# A nanobody against 50S ribosomal protein L19

The target is L19, a protein of the large ribosomal subunit, here from candidate phyla bacteria. The sequence shown may be just one domain of it. The site lies mostly across its strands and reaches into the neighbouring loops.

Target sequence: MEEFTPGDKVKVSYKIKEEGKERTQPFEGILIAQKGAGISKTITVRKIGALGIGVERIFPLSSPNLEKIEVVKKGQARRAKLYHLRQGK

Starting nanobody (VHH): QVQLVESGGGLVQPGGSLRLSCAASGFLSSIDEMGWYRQAPGKQRELVARFIDPSNTDYADSVKGRFTISGDNAKNTVYLQMNSLKPEDTAVYYCNAARYDFGLPVRRTNYWGQGTQVTVSS

All structures and binding outcomes here come from computation, not from measurement. Residues are numbered sequentially along each chain, not by an antibody scheme. Each round applies changes to the running best, initially the starting nanobody.

## The charged patch and the interface edges

Round 1 changes R50G in CDR2. Against the running best, this variant loses heavily on predicted affinity. Binder R50 forms a salt bridge with target E18 and lies against target R23, despite their like charges. Glycine offers neither charge nor bulk, and the complex can no longer be modelled reliably.

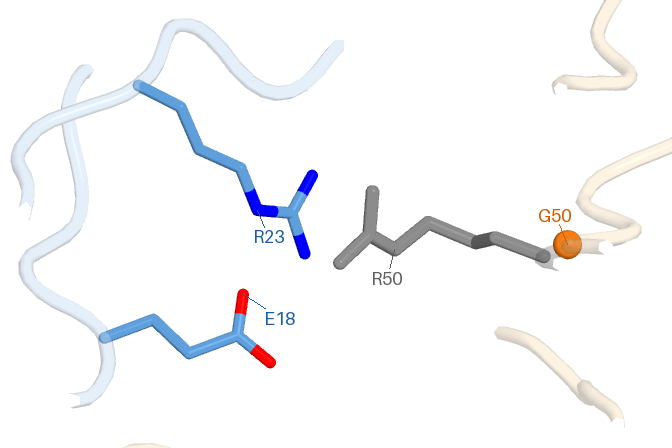
R50G beside target E18 and R23, with the old side chain in gray, the new in orange and target residues in blue. Each close-up shows one of several predicted models, with close polar atoms joined by dashes; the description keeps to bonds found in a majority of the models.

Round 2 evaluates L28T in CDR1 with R99D in CDR3. This binder is predicted to bind about as strongly as the running best, which stays. The smaller threonine keeps leucine's contact with target L51 but loses I53. Binder R99 only grazes target R57, whereas aspartate forms a salt bridge with it. That gain and loss may cancel.

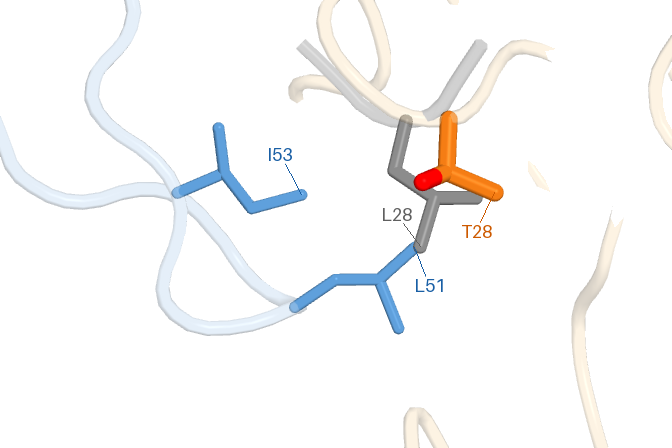
L28T beside target L51 and I53.

In round 3, for the binder carrying L104E and R108H in CDR3, predicted association is on par with the running best, which stays. Glutamate gives up leucine's contact with target P64. Histidine loses the salt bridge to target E18 but removes a positive charge near target R23. These old contacts look dispensable, though new ones from binder F102 and V106 to target Y14 may compensate.

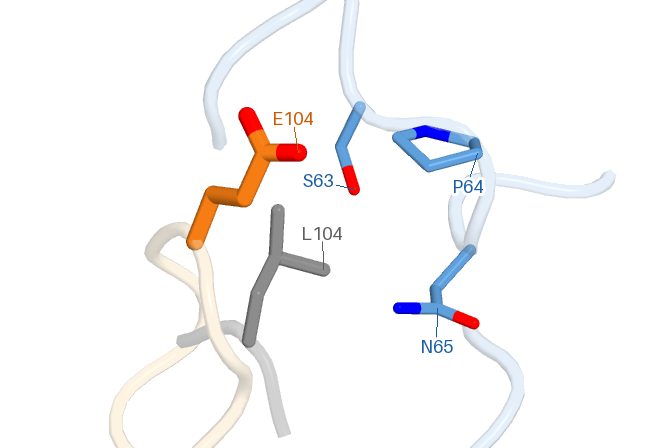
L104E near target S63, P64 and N65.

## CDR1 and the target's arginines

Round 4 changes D32I in CDR1. Against the running best, the variant loses on predicted affinity. Binder D32 forms a salt bridge with target R57, which a hydrophobic isoleucine cannot do. The binding geometry becomes uncertain, suggesting that this charge pair helps seat the loop.

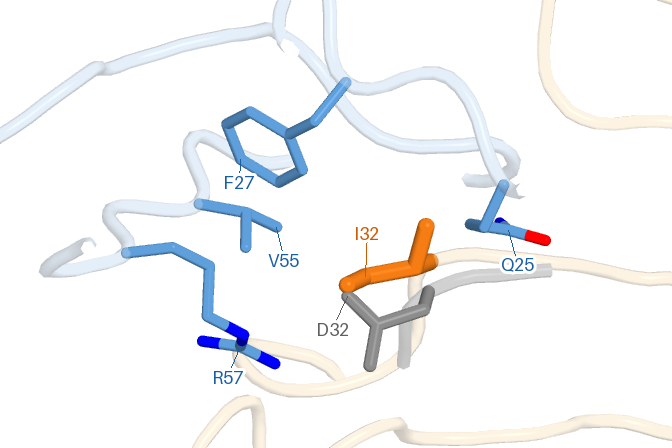
D32I among target Q25, F27, V55 and R57.

Round 5 evaluates R50Q, I52V and R108H. This binder is expected to bind far more weakly than the running best and has no dependable placement. Both binder arginines that pair with target E18 are gone, and valine shortens the CDR2 side chain resting on target Q25 and P26. Given rounds 1 and 3, R50Q is the likeliest cause, but it is not isolated.

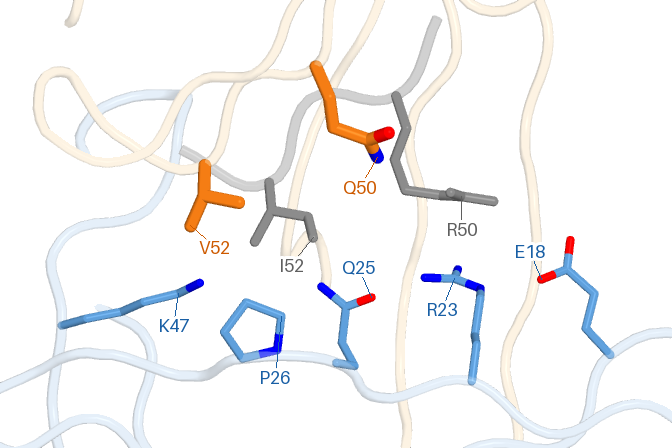
R50Q and I52V near target E18, R23, Q25, P26 and K47.

In round 6, for the binder carrying L28M, modelled association is level with the running best, which stays. Methionine covers target L51 and I53 as leucine does, so this greasy patch appears to accept either.

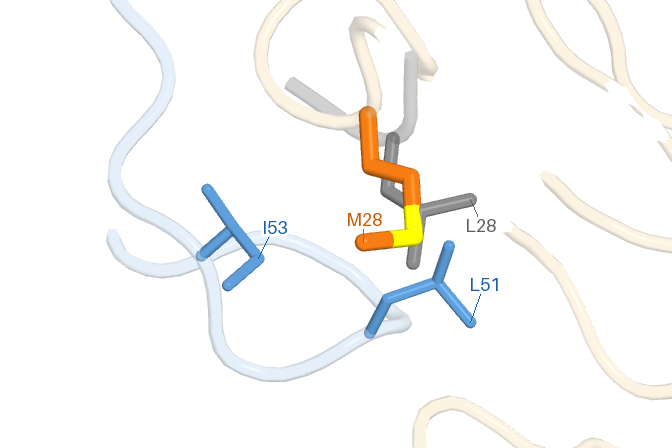
L28M beside target L51 and I53.

Round 7 changes D32Y and E33M. Against the running best, the variant loses by a wide margin on predicted affinity, with no trustworthy model of the complex. Binder D32 pairs with target R57, while binder E33 pairs with target R23 and hydrogen-bonds to Q25. Putting large, uncharged residues opposite these arginines probably costs both pairings, though the two effects cannot be separated.

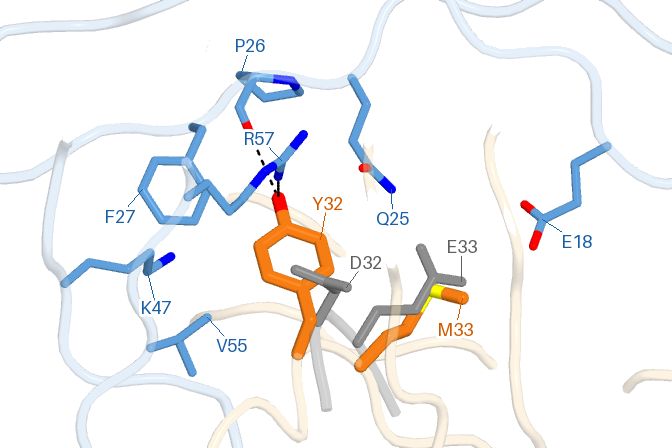
D32Y and E33M near target E18, Q25, F27, K47 and R57.

## The CDR2 rim and the centre of the site

Round 8 evaluates S55N and T57K in CDR2. This binder is predicted to bind more strongly than the running best and takes its place. Neither position touches the target consistently, before or after. Binder D32 gains a backbone hydrogen bond to target K47, so the effect may be indirect, but the contacts give no clear explanation.

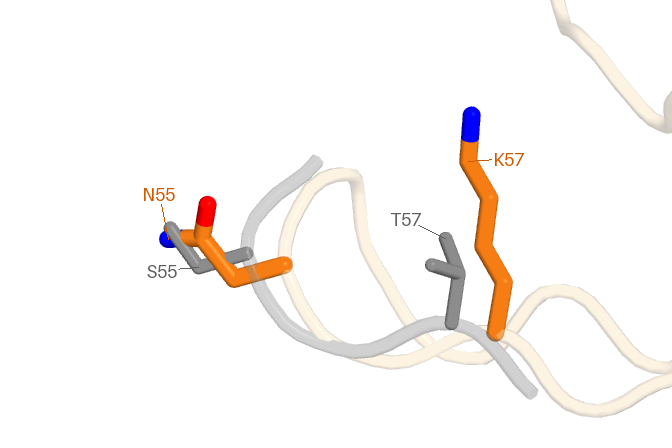
S55N and T57K, with no target residue near enough to draw.

In round 9, for the binder carrying I31M in CDR1, predicted association is disfavored relative to the running best. Both side chains merely brush target V55, so the contacts do not explain the drop. The branched isoleucine may help shape the loop.

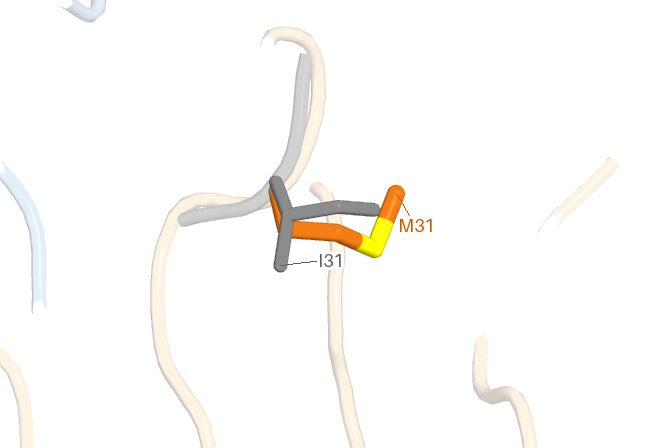
I31M, with no target residue near enough to draw.

Round 10 changes D32S. Against the running best, the variant loses on computed affinity, and its position on the target is unresolved. Serine is polar but short and neutral, so it cannot keep the salt bridge to target R57. Polarity alone seems insufficient here.

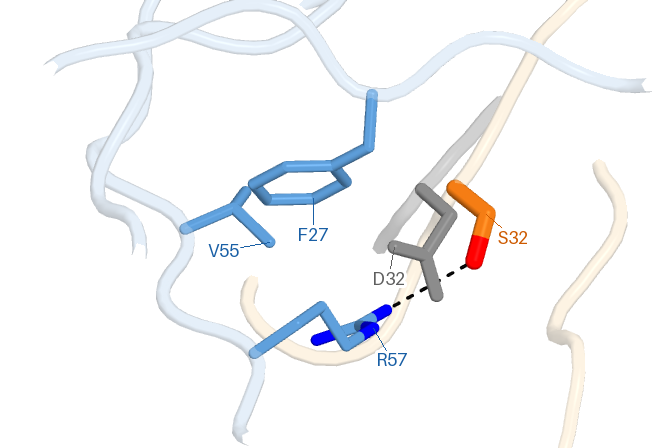
D32S near target F27, V55 and R57.

Round 11 evaluates S29E in CDR1 with R50D. This binder is expected to bind much more weakly than the running best, and no reliable complex emerges. Glutamate brings charge where serine skims target I53, G54 and V55. Aspartate turns the partner of target E18 into a like charge, which could alone account for the result.

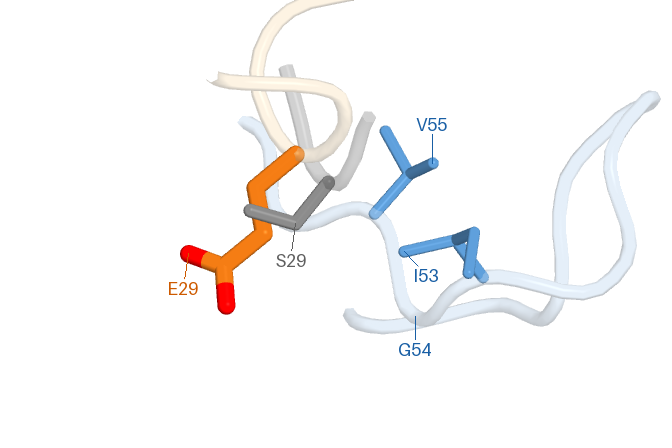
S29E beside target I53, G54 and V55.

In round 12, for the binder carrying R50N and the CDR3 change G103N, predicted association is strongly disfavored relative to the running best. Asparagine lacks the reach and charge to pair with target E18. Replacing binder G103, whose backbone hydrogen-bonds to target N65, may also strain the loop. As with every other replacement of binder R50, the placement is uncertain.

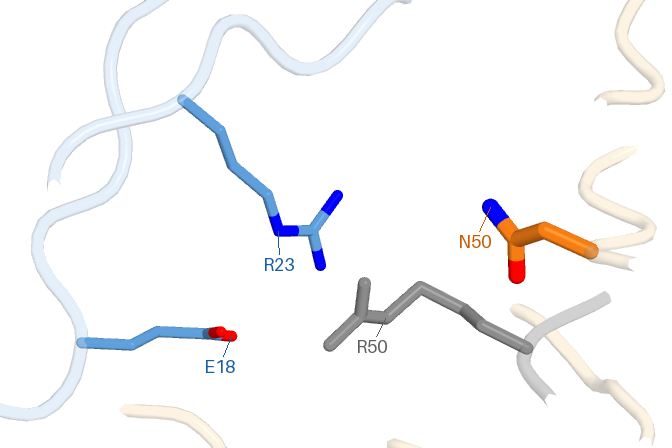
R50N beside target E18 and R23.

## CDR1 along the strands

Round 13 changes E33Q. Against the running best, the variant wins on predicted affinity and is carried forward. Glutamine trades the salt bridge with target R23 for a hydrogen bond, keeps the bond to target Q25 and adds one to target E18. Framework Y37 of the binder also bonds to that glutamate. An amide can both donate and accept hydrogen bonds, which plausibly suits this patch of mixed charge better than an acid does.

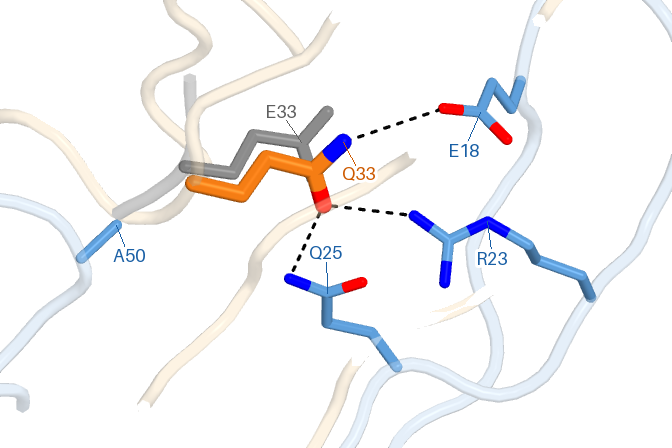
E33Q among target E18, R23, Q25 and A50.

Round 14 evaluates L28Y, S29N and S30I. This binder is modelled to bind more weakly than the running best. Tyrosine loses leucine's hold on target L51 and only grazes I53, although the binder's own F27 moves onto both. Asparagine remains a marginal contact, and isoleucine keeps the backbone bond to target R57. The poorer fit at binder position 28 is a plausible but unisolated cause.

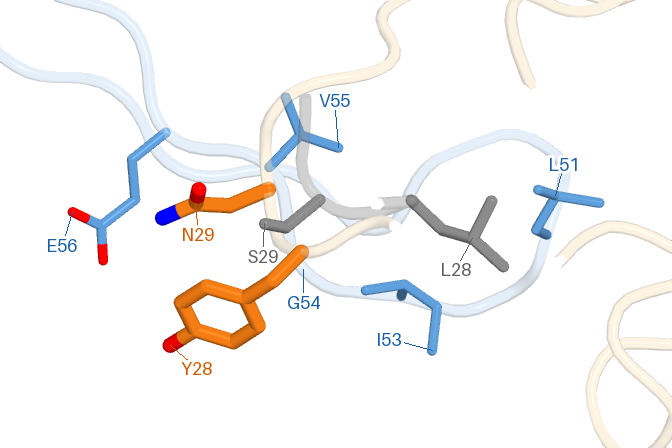
L28Y and S29N near target L51, I53, G54, V55 and E56.

In round 15, for the binder carrying S29H and the CDR3 change F102D, computed association is disfavored relative to the running best. Binder position 29 stays peripheral. Binder F102 nestles against target Y14, Q25, R57 and F59, with a backbone bond to Y14, whereas aspartate just brushes target E56. Losing the ring from this partly aromatic surface probably matters most.

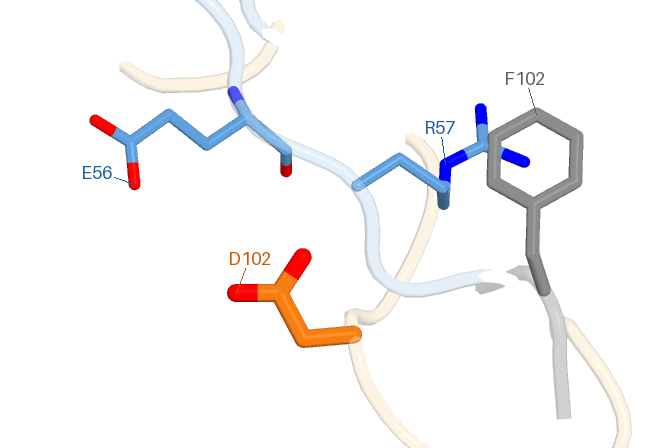
F102D near target E56 and R57, with the old binder superimposed on the new pose.

Round 16 changes D32Q. Against the running best, the variant loses on predicted affinity. Glutamine keeps the backbone bond to target K47 and lies against target F27, V55 and R57, but forms no salt bridge. Binder Q33 also loses its bond to target R23. Every neutral replacement tried fares worse, which points to the negative charge as the useful feature.

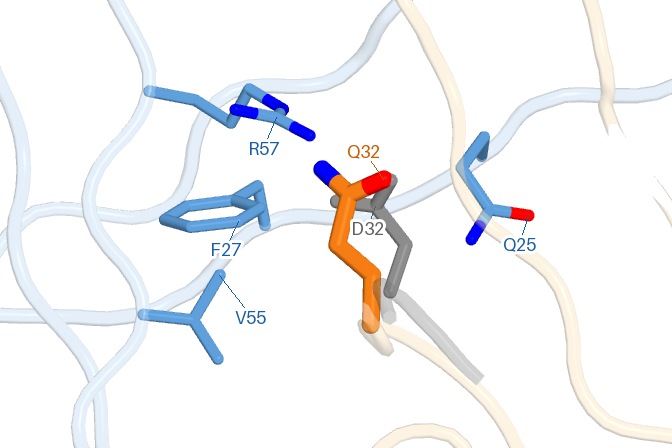
D32Q among target Q25, F27, V55 and R57.

## Where CDR3 and CDR2 meet the sheet

Round 17 evaluates N56M in CDR2 with Y100W in CDR3. This binder is predicted to bind far more weakly than the running best. Methionine stays on target P26 but loses asparagine's hydrogen bond to target E28. Tryptophan keeps the contact with target I16 and the backbone bond to R57, but loses tyrosine's contact with target Q25 and its hydrogen bond to R23. Either lost polar contacts or added bulk could be responsible.

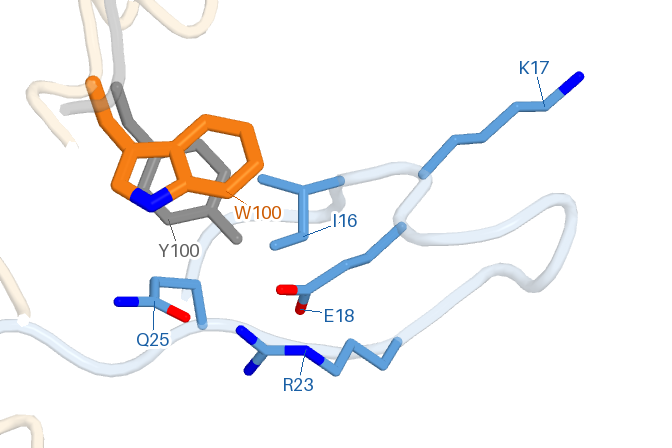
Y100W near target I16, K17, E18, R23 and Q25.

In round 18, for the binder carrying Y100T, predicted association is favored over the running best, and the change is kept. Threonine gives up the contacts with target I16, Q25 and R23, retaining only the backbone bond to target R57. Meanwhile binder D32 sits more closely against that arginine, and binder D53 reaches target K47 and the backbone of E28. A smaller side chain may let the loops settle, which would also fit the tryptophan result.

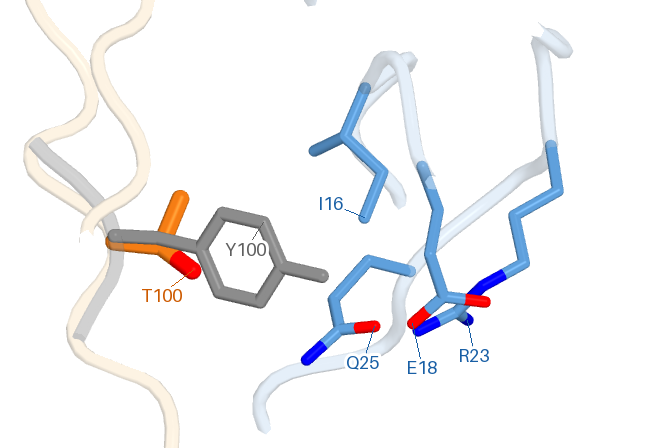
Y100T near target I16, E18, R23 and Q25.

Round 19 changes F51Y, I52N and R99D. Against the running best, the variant wins on predicted affinity and replaces it. Tyrosine keeps phenylalanine's contact with target A50. Asparagine keeps target P26 and the backbone bond to K47 but leaves target Q25, which binder D32 now hydrogen-bonds. Aspartate turns a like-charge encounter with target R57 into a salt bridge. That looks helpful, but R99D was also part of the tie in round 2, so no single change can take the credit.

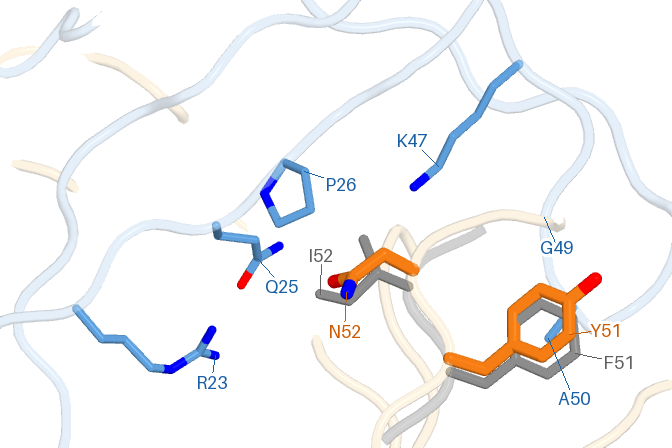
F51Y and I52N near target R23, Q25, P26, K47, G49 and A50.

## What the target wants

The best design overall comes from round 19 and carries E33Q, F51Y, I52N, S55N, T57K, R99D and Y100T. It is predicted to bind far more strongly than the start, with a confidently modelled interface.

Final nanobody: QVQLVESGGGLVQPGGSLRLSCAASGFLSSIDQMGWYRQAPGKQRELVARYNDPNNKDYADSVKGRFTISGDNAKNTVYLQMNSLKPEDTAVYYCNAADTDFGLPVRRTNYWGQGTQVTVSS

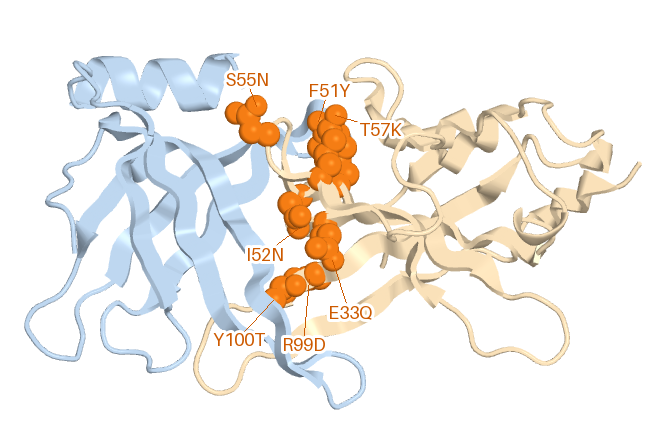
The final complex, with the target in pale blue, the binder in pale orange and side chains that differ from the start as orange spheres.

The predictions favor charge pairing at binder R50, opposite target E18, and at binder D32, opposite target R57. Binder D99 adds another acid beside that arginine, though its own contribution is unproven. At binder position 33, between the target's opposing charges, they favor neutral glutamine, and at position 100 a small threonine over a large ring.

With less certainty, they favor an aromatic ring at binder position 102 against target Y14 and F59, leucine or methionine at position 28 over target L51 and I53, and polar CDR2 residues facing target E28. Binder positions 104 and 108 appear more forgiving. The changes to avoid, by these predictions, are replacing binder R50, neutralizing binder D32, putting methionine at position 31 and, probably, adding bulk at position 100.